The target is flavodoxin from Clostridium.

Target sequence: MKKVSIIYWSLGGNIEVLANVIADSAKEHGAEVILKHVADADVEDVRNADAVAFGSPAKDSTKIEQREMHPFIENLSELKFENKECILFATYGWIENTFMDIWKKEMKSYGFNIIGDLAVKESPTKAQIEHAKELGKMLAQ

Starting nanobody binder, numbered sequentially along its chain: QLQLVESGGGLVQAGGSMRLSCAASRNIIYLVMGWHRQAPGKQRELVAKISSRYIRYADSVKGRFTISRDNTKNTVYLQMNSLKVEDTAVYYCAAYEPGILEYYWGQGTQVTVSS

Structure prediction before any mutation:
Amino acid sequence: MKKVSIIYWSLGGNIEVLANVIADSAKEHGAEVILKHVADADVEDVRNADAVAFGSPAKDSTKIEQREMHPFIENLSELKFENKECILFATYGWIENTFMDIWKKEMKSYGFNIIGDLAVKESPTKAQIEHAKELGKMLAQ
Amino acid sequence: QLQLVESGGGLVQAGGSMRLSCAASRNIIYLVMGWHRQAPGKQRELVAKISSRYIRYADSVKGRFTISRDNTKNTVYLQMNSLKVEDTAVYYCAAYEPGILEYYWGQGTQVTVSS
């Protein structure tokens, strides 16, 4: 059974909606899923998973959430990941979506294999919800 | 646009202690701050780093060195105890700024541990 960890930062907003859609889809496709707010996660949740998803709102056009999510992400830089499958999901407001490309580059430098991503302006459309379901399926396979 | 100024280096006897300081030119609360060192003929290596949530040390200094910070002074410290001759190096303050994937470096301060 494939182990999937989904780790996100949210204050009860659209990131949490996306996280639950991805998690439910991964479970539906046979994965053992851990779904945690980043404040409750630790490095072992990433190390022990076969595939991971990280979710964050954008702080600005270049940065993800800075108080809890980015410190967690940067703390992974010292681990020896070998092409671990990873998806990234995010929300943003009235900003450019430059932060996702930067975030993907950072994760690749830590040894993750980015297999998909989704950045949603404010609230997800129906098509973006279907995309989130596809990401969950990909994590499970 | 981030300046880092190290101080506190110098000559110390083996077994002794020394404290390094790094003053930053702006707020460090969301930066990953760290100390690296470069001994003669060696590559620069991480000694310790600190973020809002985590502290990490190189295995060679665990239990002897302590990194800390004072966000109100925009300053990071390295307390070095039980110093060994092999700790002799230039020590560099470093900052990692999220979102731009760039490191900022200080000019370095020499630490020399004599036997």

All structures and outcomes here are model predictions, not experimental results.

The binder's Val32, in CDR1, rests against target Glu74, while its Arg56, in CDR2, hydrogen-bonds to target Asn75 and leans on Glu78. Would it bind better or worse after Val32 to Ile and Arg56 to Tyr?

Prediction: Far worse, apparently. The mutant cannot be placed reliably on the target, and this pairing alone does not show which substitution is responsible.

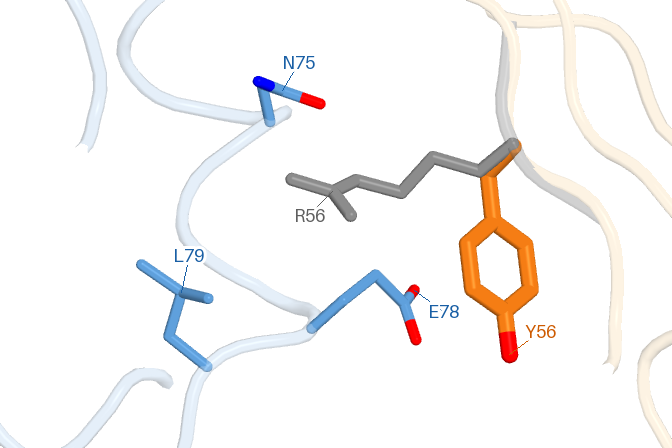
Binder Arg56 (gray) to Tyr (orange), overlaid on the earlier pose, with target Asn75, Glu78 and Leu79 (blue). These views use one predicted model apiece and draw its polar contacts as dashes; only those that persist from model to model count as bonds in the text.

The binder's Glu97, in CDR3, only grazes target Lys63. What is the expected binding outcome of Glu97 to Gln?

Prediction: Probably much diminished binding, with no dependable pose. Glutamine keeps the size but drops the charge, so attraction to the lysine may matter even without close contact.

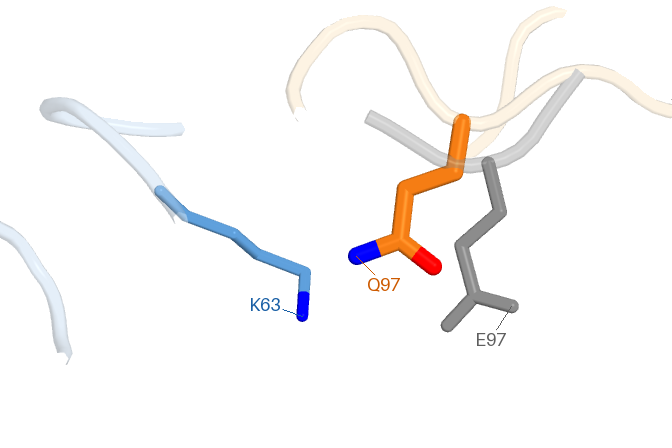
Binder Glu97 to Gln, overlaid on the earlier pose, with target Lys63.

The binder's Pro98, in CDR3, lies against target Gln66 and His70, and its Val32 against target Glu74. Do Val32 to Ile and Pro98 to His cost us anything in binding?

Prediction: No, modelled binding improves, and this mutant becomes the running best. Ile32 keeps the Glu74 contact, while His98 fits against target Lys63, Ile64 and His70 and hydrogen-bonds to Gln66 and Glu106. These bonds could help, but neither substitution can be credited alone.

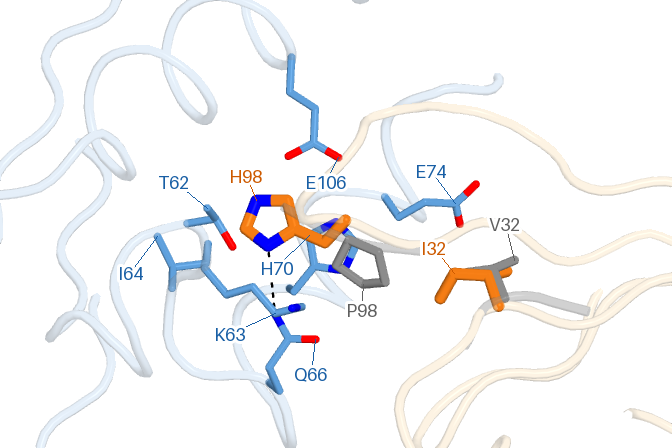
Binder Pro98 to His and Val32 to Ile, with target Lys63, Ile64, Gln66, His70, Glu74 and Glu106.

The binder's Arg56 still bonds to target Asn75 and touches Glu78. If Arg56 to Ala went in, would the complex be more or less stable?

Prediction: Less stable. Alanine makes no lasting contact. Binder Ile32 gains contact with target His70, but hydrogen bonds from binder Lys49, Tyr96 and His98 to target Ser77, Glu106 and Gln66, respectively, disappear, suggesting that the wider interface shifts.

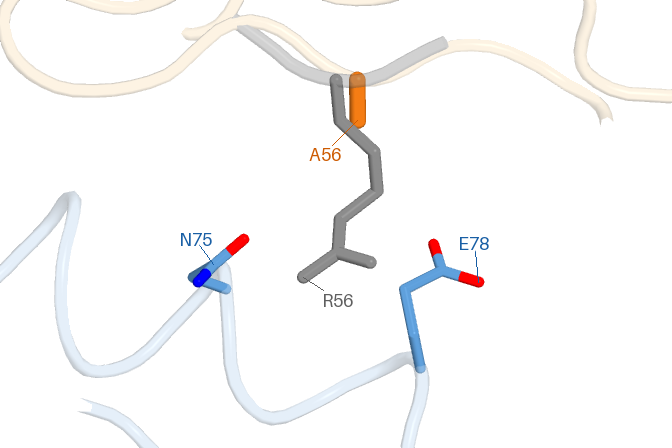
Binder Arg56 to Ala, with target Asn75 and Glu78.

The binder's Tyr54, in CDR2, covers Pro71, Phe72 and Asn75 on a target helix. Would binding be better or worse after Tyr54 to Phe?

Prediction: Far worse, with no convincing pose. Only the hydroxyl is removed, and it has no evident hydrogen bond to the target, so the contacts leave this unexplained.

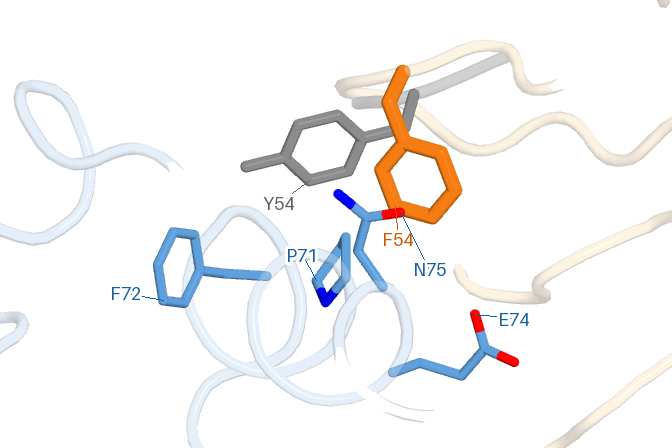
Binder Tyr54 to Phe, with target Pro71, Phe72, Glu74 and Asn75.

What is the expected binding outcome of binder Arg56 to Lys, replacing the side chain that reaches target Asn75 and Glu78?

Prediction: Probably diminished binding. Lysine only brushes those residues, and binder His98 again loses its bond to target Gln66. Positive charge alone seems insufficient here.

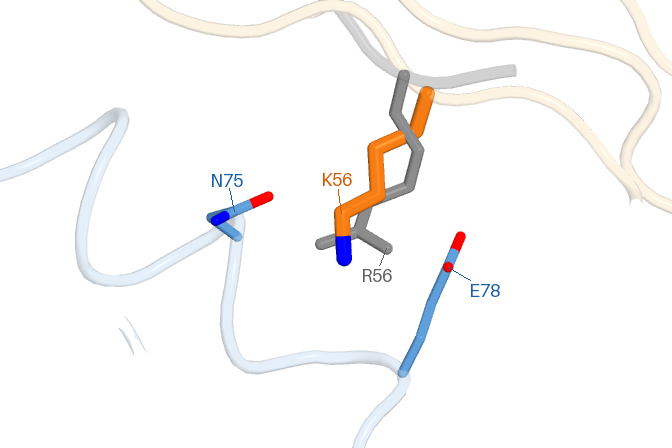
Binder Arg56 to Lys, with target Asn75 and Glu78.

The binder's His98 touches target Lys63, Ile64 and His70 and bonds to Gln66 and Glu106. Does His98 to Gln cost any binding?

Prediction: No, the computed gain is large, making this the running best. Gln98 retains both hydrogen-bond partners, presses against Glu106 and adds a bond to the backbone of target Ile64. Its flexible amide, both donor and acceptor, probably fits this polar site better than either ring.

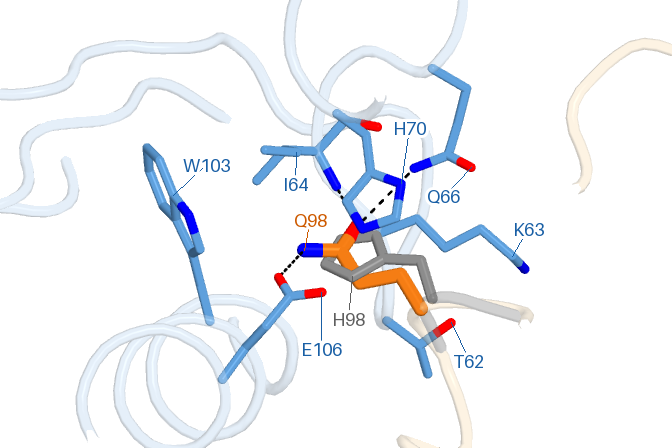
Binder His98 to Gln, with target Lys63, Ile64, Gln66, His70 and Glu106.

The binder's Tyr96, in CDR3, lies against target His70 and Glu74 and hydrogen-bonds to Glu106. Would Tyr96 to Leu make the complex more or less stable?

Prediction: Much less stable. Leucine retains only Glu74. Binder Gln98 and Leu101 also lose packing against target Glu106, and Leu101 against target Ile102. Tyrosine's reach and hydroxyl likely help seat the whole loop.

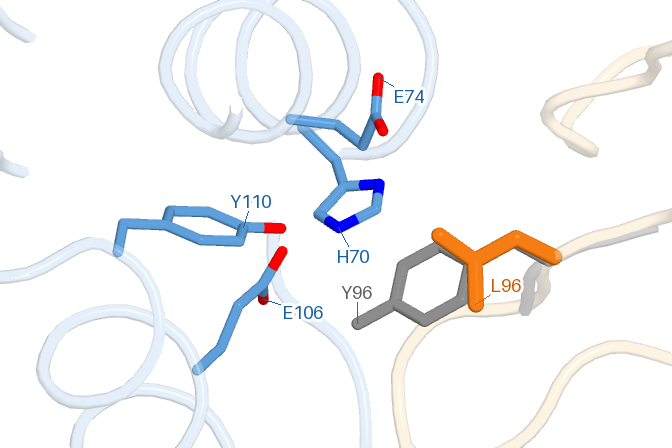
Binder Tyr96 to Leu, with target His70, Glu74, Glu106 and Tyr110.

In the running best, binder Arg56 touches target Glu78 but no longer bonds to Asn75. Would the binder bind better or worse after Arg56 to Asn?

Prediction: Better, and this mutant becomes the running best. Asn56 merely skims Asn75 and Glu78, so contacts do not explain the gain. Alanine and lysine were tried alongside binder His98, which prevents a direct comparison.

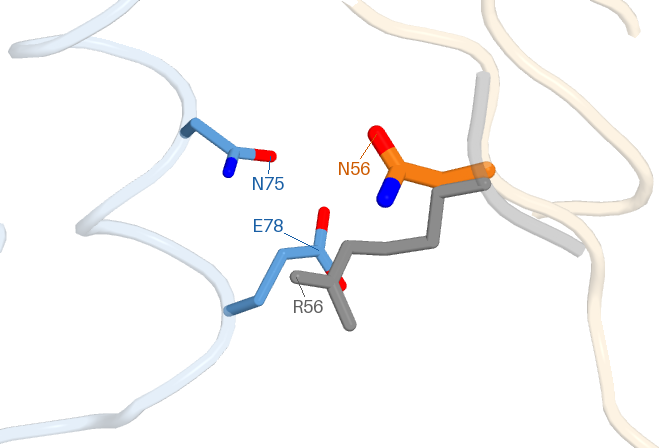
Binder Arg56 to Asn, with target Asn75 and Glu78.

The binder's Gly99, in CDR3, lightly touches target Thr62, Lys63 and Ile102. What binding outcome is expected from Gly99 to Glu?

Prediction: Probably a severe loss, with no reliable placement. The site may lack room for a charged side chain, or the loop may need glycine's backbone freedom.

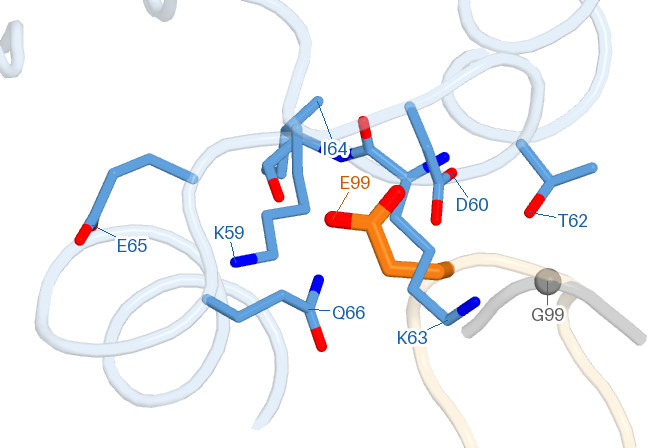
Binder Gly99 to Glu, overlaid on the earlier pose, with target Asp60, Thr62, Lys63 and Glu65.

The binder's Glu97 now packs against target Lys63 and forms a salt bridge with it. Does Glu97 to Arg cost us any binding?

Prediction: Yes, a great deal, and the modelled pose is uncertain. Charge reversal presumably turns attraction into repulsion. Together with the glutamine mutant, this argues for a negative charge here.

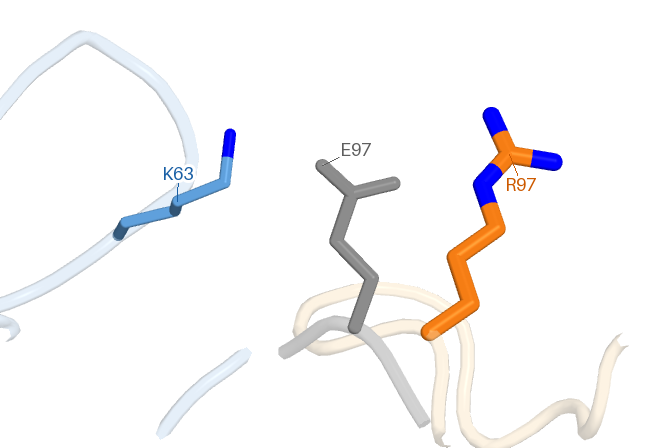
Binder Glu97 to Arg, overlaid on the earlier pose, with target Lys63.

The binder's Ser51, in CDR2, just reaches target Pro71. If Ser51 to Leu went in, would the complex be more or less stable?

Prediction: Much less stable, with no trustworthy arrangement of the partners. Leucine may be too bulky beside the target helix, since light contact need not mean spare room.

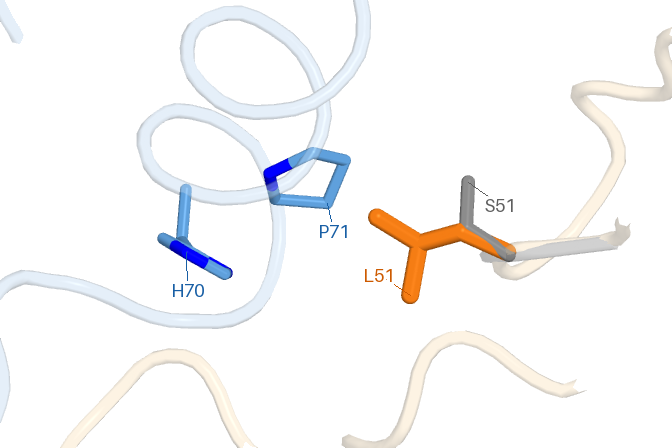
Binder Ser51 to Leu, overlaid on the earlier pose, with target His70 and Pro71.

The binder's Ile32 rests on target Glu74, and its Ser52, in CDR2, hydrogen-bonds to the backbone of target Arg67. What is the expected outcome of Ile32 to Lys with Ser52 to Trp?

Prediction: Probably greatly diminished binding. Lys32 gains a salt bridge to Glu74, while Trp52 trades the backbone bond for contact with target Glu68 and Pro71. Binder Arg53 loses both those residues and bonds to the backbone of target Ala41. Tryptophan may displace it, though neither substitution is tested alone.

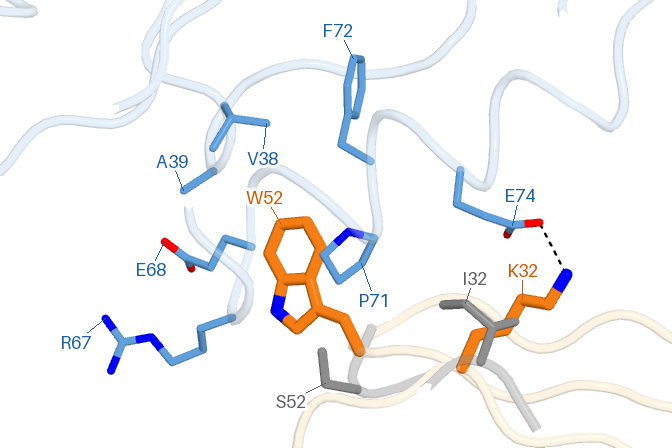
Binder Ser52 to Trp and Ile32 to Lys, with target Arg67, Glu68, Pro71 and Glu74.

In CDR2, binder Lys49 forms salt bridges with target Glu74 and Glu78. Binder Arg53 bonds to the backbones of target Val38 and Glu68 and lies along Glu68 and Pro71. Do Lys49 to His and Arg53 to Ile cost any binding?

Prediction: Yes, expected binding falls sharply, and no clear pose emerges. Histidine, shorter and mostly neutral, probably cannot keep the salt bridges, and isoleucine's side chain cannot hydrogen-bond.

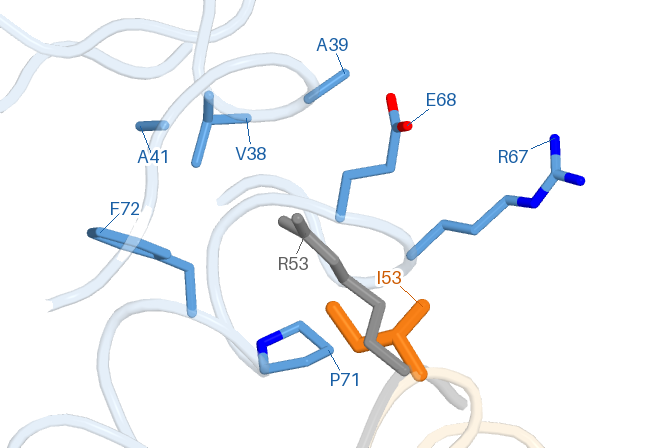
Binder Arg53 to Ile in the double mutant, overlaid on the earlier pose, with target Val38, Glu68 and Pro71.

If binder Arg53 to Ile went in alone, at that same site by target Val38, Glu68 and Pro71, would the complex be more or less stable?

Prediction: Less stable. Isoleucine preserves the packing but loses both backbone bonds, the likely cost. The milder decline suggests that the Lys49 substitution adds to the previous loss.

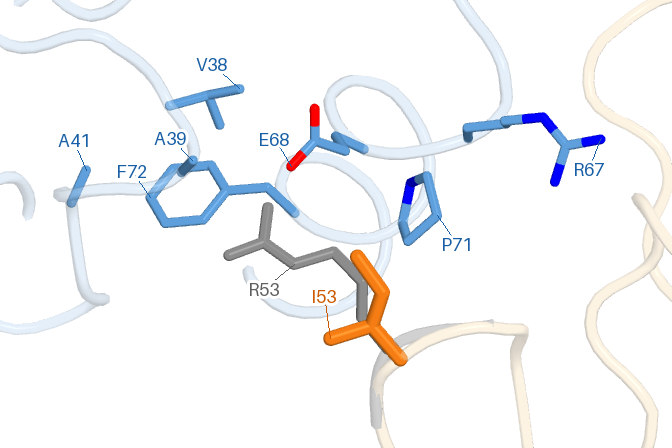
Binder Arg53 to Ile, with target Val38, Glu68 and Pro71.

The top-ranked design of the series carries Val32 to Ile, Arg56 to Asn and Pro98 to Gln. Its interface is confidently modelled, and it is predicted to bind far better than the start.

Its sequence: QLQLVESGGGLVQAGGSMRLSCAASRNIIYLIMGWHRQAPGKQRELVAKISSRYINYADSVKGRFTISRDNTKNTVYLQMNSLKVEDTAVYYCAAYEQGILEYYWGQGTQVTVSS

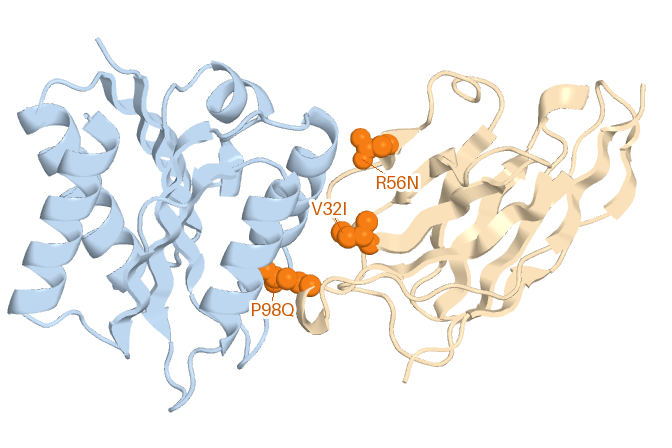
The final complex, with the target pale blue, the binder pale orange and side chains differing from the start as orange spheres.

The predictions favor a binder that matches this target's charges and hydrogen-bonds to its exposed backbone. In CDR3, that means tyrosine at 96 spanning target His70, Glu74 and Glu106, an acid at 97 facing target Lys63, and glutamine at 98 bonding to target Ile64, Gln66 and Glu106. Binder Leu101 adds packing along the helix that carries target Ile102.

In CDR2, they favor lysine at 49 for target Glu74 and Glu78, serine at 52 and arginine at 53 for backbone bonds, and tyrosine at 54 over target Pro71 and Phe72. Asparagine suits position 56 despite scant contact. In CDR1, Tyr30 and Ile32 supply packing against target Gln66 and Glu74, respectively.

They disfavor bulk at binder positions 51 and 99, loss of the negative charge at 97, and nonpolar replacements at 53, 54 and 96, even one as modest as removing a hydroxyl.